# Nanobody variants against an actinomycete secreted protein

A glycine, the only residue without a side chain, sits just after an arginine and a glutamate in a loop of the target, a secreted protein from Actinomycetes. This loop and the nearby strands formed the site examined here with a series of nanobody (VHH) mutants. All structures and binding effects below were calculated, and none was measured.

Target sequence: MTVTGKRARTVITAALAATGAAGLLATTAQPAAAQAVPCVQKIAVVNNGGFTMNFQITTREGALSAATDTYPINQWRLVDLSSTALPEGSDVRPLVHATAGNDELGNVFVSYCTNGQTATYTASGTTLDYQVTLLT

Starting nanobody: QVQLQESGGGLVQPGGSLRLSCAASGFLDDDDTVIWVRQAPGEGREWVSSIRMDNDRTLYADSVKGRFTIARDNVKNTLYLLMDSLKSDDTAVYYCARMDEDESRISWGQGTQVTVSS

The predicted pose of the binder on its target:
Amino acid sequence: MTVTGKRARTVITAALAATGAAGLLATTAQPAAAQAVPCVQKIAVVNNGGFTMNFQITTREGALSAATDTYPINQWRLVDLSSTALPEGSDVRPLVHATAGNDELGNVFVSYCTNGQTATYTASGTTLDYQVTLLT
Amino acid sequence: QVQLQESGGGLVQPGGSLRLSCAASGFLDDDDTVIWVRQAPGEGREWVSSIRMDNDRTLYADSVKGRFTIARDNVKNTLYLLMDSLKSDDTAVYYCARMDEDESRISWGQGTQVTVSS
């Protein structure tokens, strides 16, 4: 396996799949790495479920941040990744813990960089059957 | 659906060793990651170690690096946490978990108690 699984590189690729758009001859100030996958500094999780919950941030490798406090429906908590021990450049997603219910992972990863931006997920469903979905 | 069962915990003296087992009752997909975490009384869950199923790449928390080793036995469908040079700070309930990337699910075992005490 190569590490080109790249959490890195980051974002909007030159806007480029390997295919025809390839004609993109663009300008190159790219690789504003910024082209492929947006990176963020902060993760928010909105509780849109019928339960209380908290969350940790996990990486693709399974590292964990500290958990937030427990909070009810219609509230959210925000974790600034720069306040965690998680390395910049990691792919991260929330691991949500429903009180007396299941734990669930965010449906997609986002990349961590120190840019002040926030990715927001929602947790929706019941304690035994909910999803944690990135808002786009 | 994969179920996990930890075993092998117990009481051990400082400096001692234990082997924890995490037996899986179903297939572990190549893109799964299995993690070990631990939880001391009154504290949150702390990551200990992980292994990716597709390439056996392992990672360790700094607090256990050099003392703990995660190992895999594909014939028995079991993962191990080999713990050496145990300290009182290692006292906790140890859990294994499967992180299923395709379905964005995590499945926990029931945990096994490790107590390091003289």
């Amino acid at each position: 396996m190569t590490v080109t699984g790249k959490r890195a590189r980051t974002v909007i690729t030159a806007a480029l799949a390997a295919t025809g758009a390839a004609g993109l001859l663009a300008t190159t100030a790219q690789p504003a790495a910024a082209q492929a996958v947006p990176c963020v500094q902060k993760i928010a999780v909105v509780n849109n479920g019928g339960f209380t919950m908290n969350f940790q941030i996990t990486t693709r490798e399974g590292a964990l941040s500290a958990a937030t406090d427990t909070y009810p429906i219609n509230q959210w908590r925000l974790v600034d990744l720069s306040s965690t021990a998680l390395p910049e450049g990691s792919d991260v997603r929330p691991l949500v813990h429903a009180t007396a219910g299941n734990d669930e992972l965010g449906n997609v990863f986002v990349s961590y960089c120190t840019n002040g931006q926030t990715a927001t997920y929602t947790a929706s469903g019941t304690t035994l059957d909910y999803q944690v979905t990135l808002l786009t | 659906q994969v179920q996990l069962q930890e075993s092998g915990g117990g009481l051990v003296q400082p400096g001692g060793s234990l082997r924890l087992s995490c037996a899986a009752s179903g297939f572990l997909d190549d893109d799964d990651t299995v993690i070990w975490v631990r939880q001391a009384p009154g504290e949150g869950r702390e990551w200990v170690s992980s292994i990716r199923m597709d390439n056996d790449r392992t990672l360790y928390a700094d607090s256990v690096k050099g003392r703990f080793t995660i190992a895999r036995d594909n014939v028995k469908n079991t993962l191990y946490l080999l713990m050496d040079s145990l300290k009182s700070d290692d006292t906790a309930v140890y859990y294994c978990a499967r992180m299923d990337e395709d379905e964005s699910r995590i499945s926990w075992g029931q945990g096994t108690q490790v107590t390091v005490s003289s």

Residues are numbered sequentially along each chain, not by an antibody scheme. Each mutant was built on the current lead and compared with it, and all changes were in the binder.

## 1. E101S

E101S came out far ahead of the start in the prediction and became the current lead. The start had no reliable pose, whereas the mutant placed this CDR3 serine at the fringe of target R60, R93 and F109. Such faint contacts did not explain so large a gain.

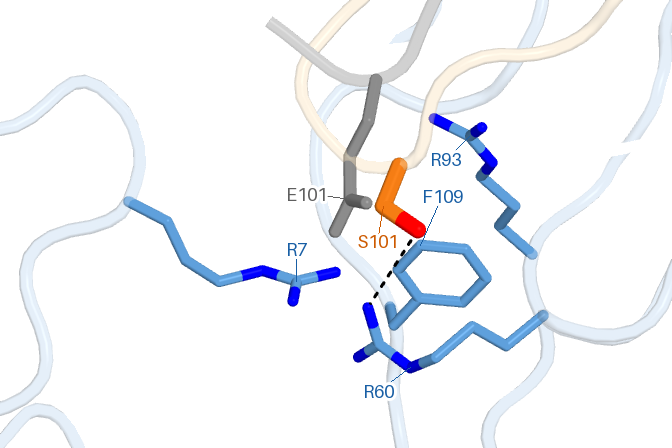
E101S near target R60, R93 and F109, with the old side chain gray, the new one orange and target residues blue. These views use one predicted model apiece and draw its polar contacts as dashes; the text counts only contacts that most of the models share.

## 2. S101D+D102Y

The calculation strongly disfavored S101D+D102Y. In CDR3, D101 formed salt bridges with target R60 and R93, and Y102 lay against target K6 and R9, where the aspartate had found no steady partner. However, the backbone of binder D100 and E103 lost its hydrogen bonds to target R93, and binder M99 left target L105. The new contacts may have come at the cost of the loop's seating.

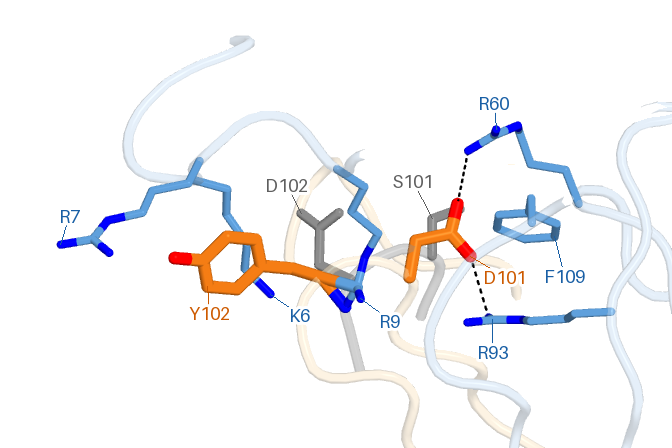
S101D+D102Y with target K6, R9, R60, R93 and F109.

## 3. S101Q+S104F

S101Q+S104F scored below the current lead. Q101 gained a hydrogen bond to the backbone of target R60. F104, also in CDR3, kept the serine's backbone pairing with target L105 and added packing against target N107. Binder M99 again lost touch with target L105, a possible cost that could not be assigned to either change.

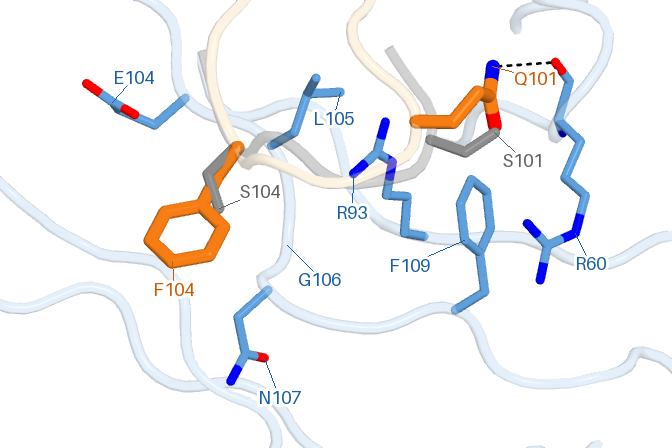
S101Q+S104F with target R60, R93, L105 and N107.

## 4. S50N

S50N fell far behind in the prediction. This CDR2 serine had hydrogen-bonded to the backbone of target E61 and rested against target G62, and the mutant could not be placed with confidence. Asparagine can also form hydrogen bonds, but its larger amide may not have fitted so close to the target backbone.

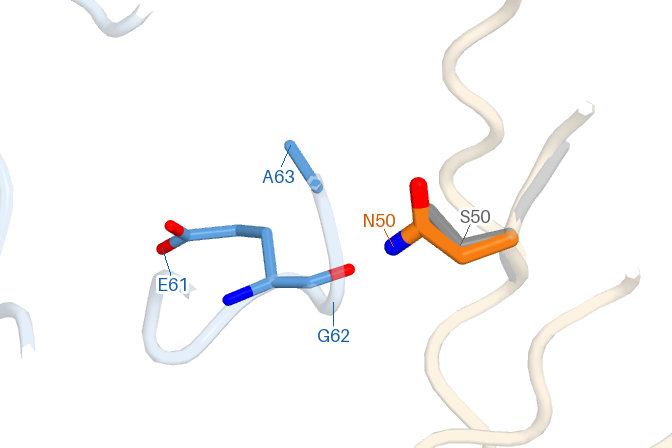
S50N laid onto the current lead's pose, beside target E61, G62 and A63.

## 5. S104Y

S104Y scored far below the current lead. The serine's main chain had paired with that of target L105, but with tyrosine no dependable pose emerged. Tyrosine can make the same backbone bond, so the contacts left the loss unexplained.

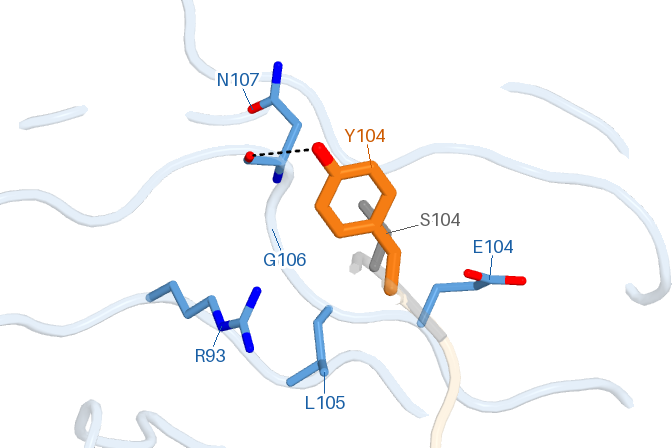
S104Y with target R93 and E104 through N107.

## 6. S101E+S104Q

S101E+S104Q was heavily disfavored by the calculation. Binder S101 had skirted target R60, R93 and F109, and S104 had paired with target L105; the mutant had no trustworthy pose. It amounted to the start plus S104Q, so glutamine did not rescue that sequence.

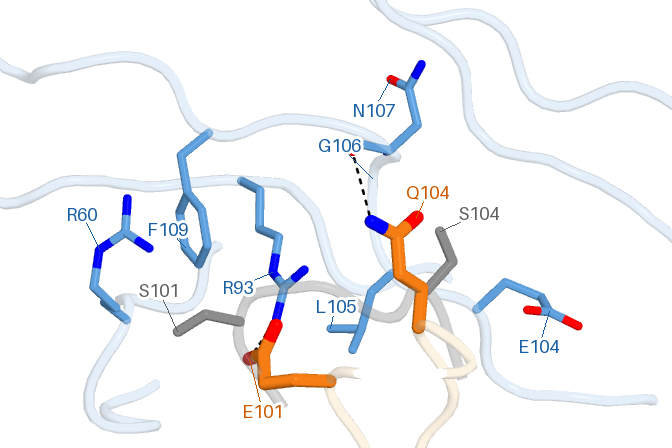
S101E+S104Q with target R60, R93, L105 and F109.

## 7. S50L

S50L came out far behind in the prediction. No reliable pose remained once the serine's bond to the backbone of target E61 was removed. Leucine is bulkier and has no polar group, which probably suited this stretch of target backbone poorly.

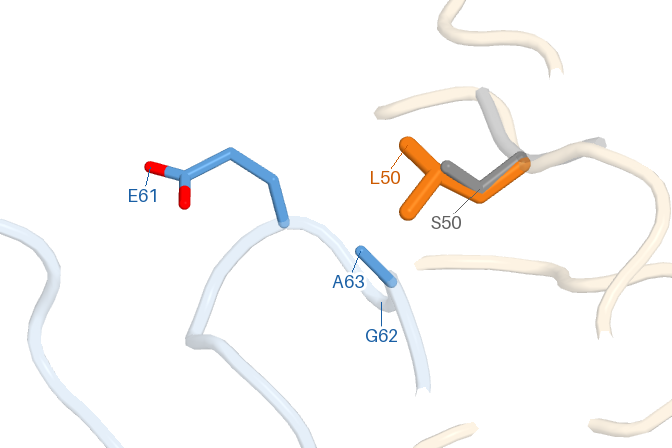
S50L superimposed on the current lead's pose, with target E61, G62 and A63.

## 8. D100H+I106V

The calculation favored D100H+I106V, which became the current lead, with S101 retained. H100 kept the aspartate's backbone hydrogen bond to target R93. Farther along CDR3, I106 had leaned on target L95 and D103, while the shorter valine met target L105. Either the repacking or the removal of a negative charge may have helped, but neither change was tested alone.

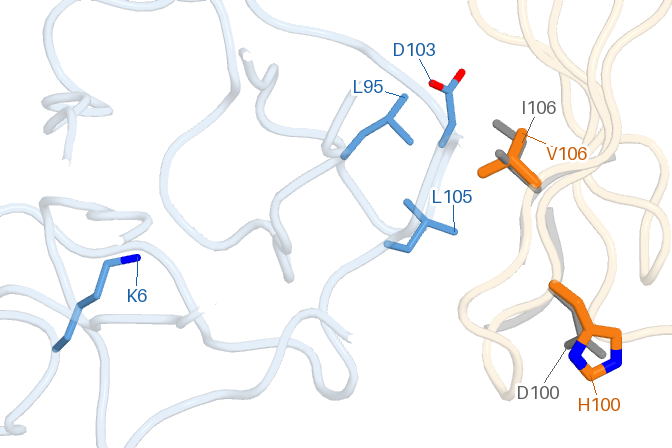
D100H+I106V with target K6, L95, D103 and L105.

## 9. S104G

S104G scored far below the current lead. Glycine preserved the backbone pairing with target L105 but gave up the serine's packing against that residue. Glycine also makes a chain more flexible, so this part of CDR3 may have become harder to hold beside the target strand.

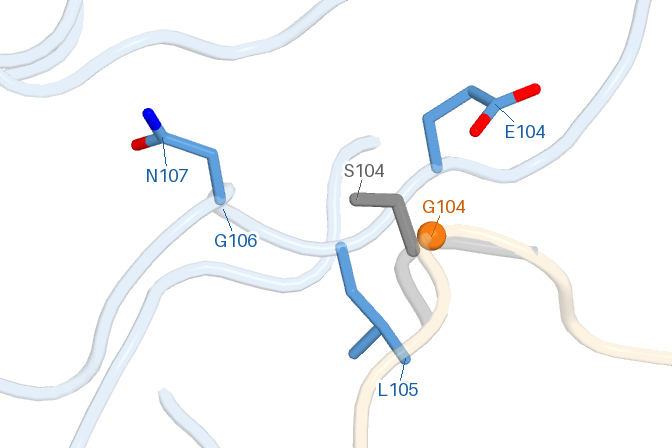
S104G beside target E104, L105, G106 and N107.

## 10. I35S+M99A

The prediction put I35S+M99A far behind. I35 in CDR1 had covered target G62, and M99 in CDR3 had lain against target L105. With both shortened, the binder had no well-defined placement. Lost hydrophobic packing was a likely cause, though the share of each change was unknown.

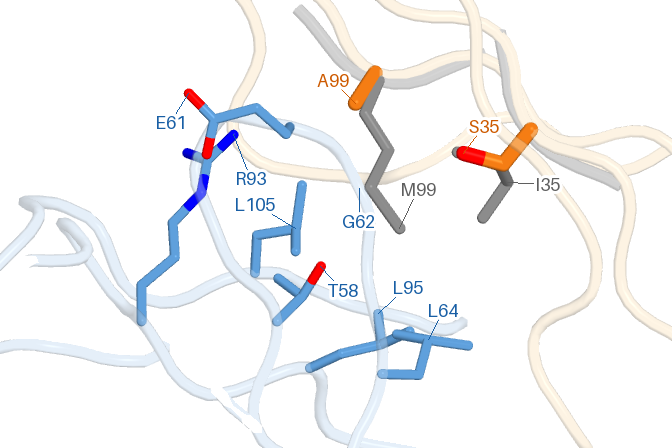
I35S+M99A laid onto the current lead's pose, with target T58, G62, L95 and L105.

## 11. I35S+M99I

I35S+M99I was also strongly disfavored by the calculation. A pose was obtained, but S35 only grazed target G62, and I99 traded methionine's packing on target L105 for marginal contact with target T58 and R93. A branched hydrophobic residue at 99 was thus not enough alongside S35, perhaps because it lacked methionine's reach.

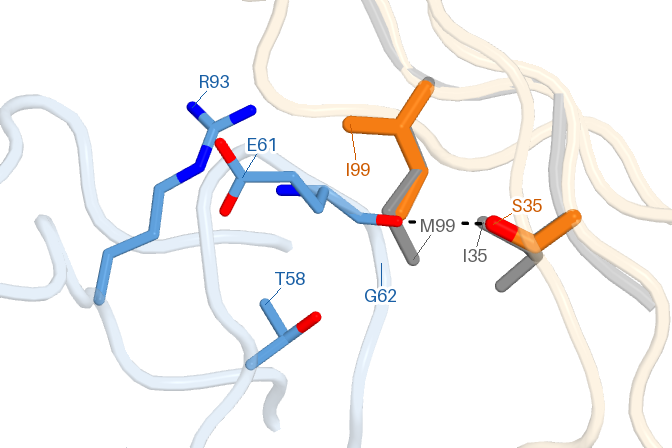
I35S+M99I with the previous binder laid onto the new pose, near target T58, E61, G62 and R93.

## 12. S101E+S104Y

S101E+S104Y came out ahead in the prediction and became the current lead. Where S101 had made only glancing contact, E101 formed a salt bridge with target R60 and a backbone hydrogen bond to target R93. Y104 kept the pairing and packing with target L105, and also lay against target N107 and hydrogen-bonded to its backbone. Binder M99 gained contact with target T58, and binder R105 with target N102 and E104, while binder E103 lost its bond to target R93.

Both residues had fared badly in earlier sequences. They may have needed each other, the H100 and V106 background, or both; the series did not separate these possibilities.

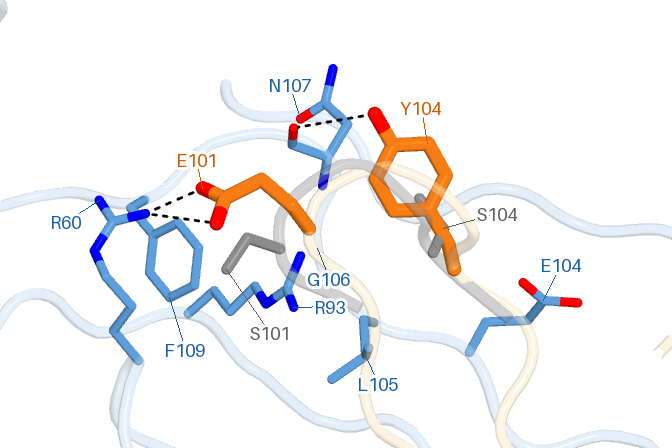
S101E+S104Y with target R60, R93, L105 and N107.

## 13. S50V

S50V scored far below the current lead. The serine had still been bonded to the backbone of target E61, and valine left no credible pose. Together with asparagine and leucine, this suggested that the position needed both small size and a hydroxyl.

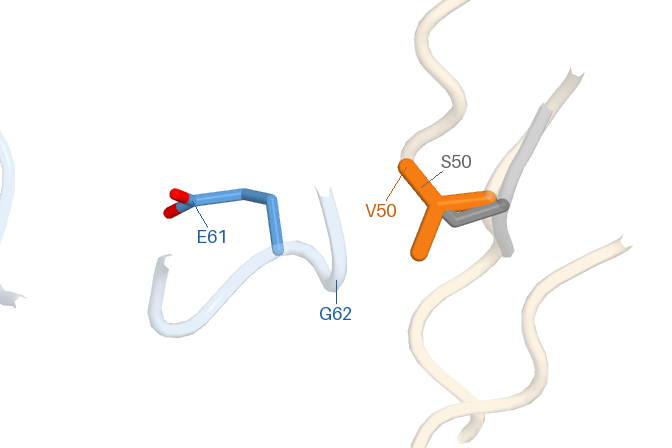
S50V overlaid on the current lead's pose, next to target E61 and G62.

## 14. E101D+R105N

E101D+R105N was disfavored by the calculation. D101 retained the salt bridge with target R60 and the backbone bond to target R93. In contrast, N105 in CDR3 only brushed target D103 and E104, losing the arginine's packing and its salt bridge with target E104. Binder R52 also lost its salt bridge with target E61, and Y104 loosened its contacts. The missing arginine seemed the likelier cause, but it was not isolated.

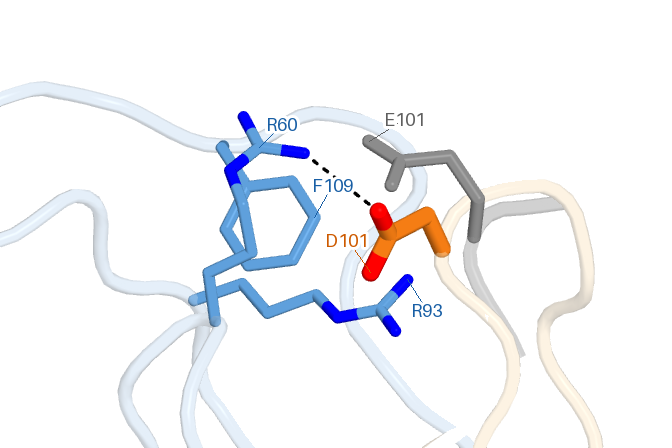
The E101D change with target R60, R93 and F109.

## 15. R52W+Y104W

R52W+Y104W finished far behind in the prediction. In CDR2, W52 exchanged the salt bridge with target E61 for packing against target R9. W104 reproduced the tyrosine's contacts, yet binder H100 and E101 lost their backbone bonds to target R93. The lost charge pair may have mattered, as may a shift of CDR3 around the larger ring.

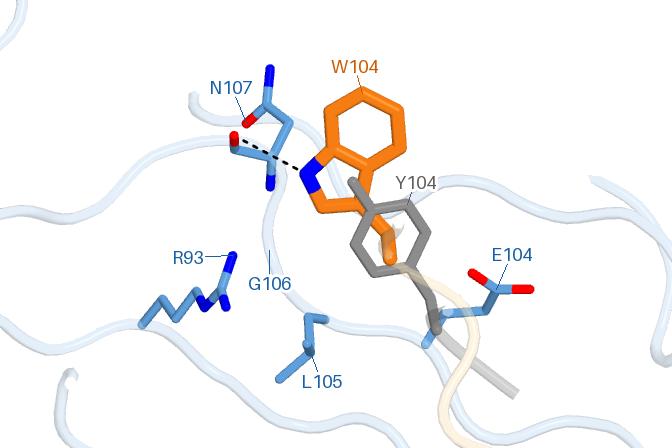
The Y104W change with target R93, L105 and N107.

## 16. I35F+Y104F

I35F+Y104F scored far below the current lead. F35 still covered target G62. F104 kept the backbone pairing, but no longer packed against target L105 and had no hydroxyl to bond to the backbone of target N107. Binder M99 also came away from target T58 and L105. Extra bulk at 35, the missing hydroxyl, or both could have been responsible.

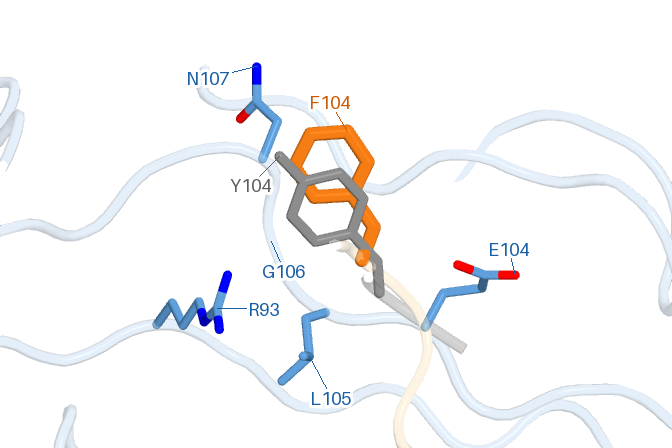
The Y104F change with target R93, L105 and N107.

## The final design and what the target wants

Mutant 12 was the best design overall and came out far ahead of the start, with a confidently predicted interface. It differed from the start by D100H+S104Y+I106V, since position 101 had returned to glutamate.

Final nanobody: QVQLQESGGGLVQPGGSLRLSCAASGFLDDDDTVIWVRQAPGEGREWVSSIRMDNDRTLYADSVKGRFTIARDNVKNTLYLLMDSLKSDDTAVYYCARMHEDEYRVSWGQGTQVTVSS

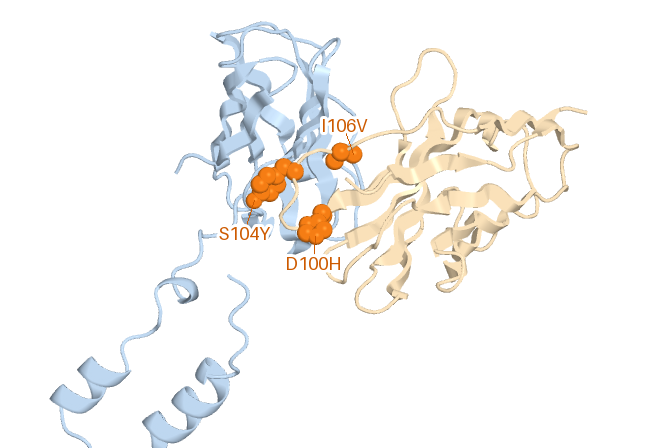
The final complex, with the target pale blue, the binder pale orange and side chains that differ from the start as orange spheres.

The predictions favored a binder that engaged both the glycine-containing loop and the nearby strands. At the loop, hydrophobic binder I35 and framework W47 covered target G62, the small hydroxyl-bearing S50 reached the backbone of target E61, and positively charged R52 paired with that glutamate's side chain.

Along the strands, the favored CDR3 paired its backbone with target D103 and L105 through V106 and Y104. It offered hydrophobic side chains at 99 and 106 around target L105, a ring with a hydrogen-bond donor at 104 for target N107, and a positive charge at 105 for target E104. An acid at 101 met target R60, while the backbone at 100 and 101 held target R93. Binder E101 and Y104 were favored only together, in a loop that also carried H100 and V106.

The calculations argued most directly against larger residues at binder position 50 and glycine at 104. Paired changes also cautioned against losing the packing of I35 and M99 or the salt bridges of R52 and R105. Added contacts alone did not ensure a better prediction, particularly when existing ones were lost in exchange.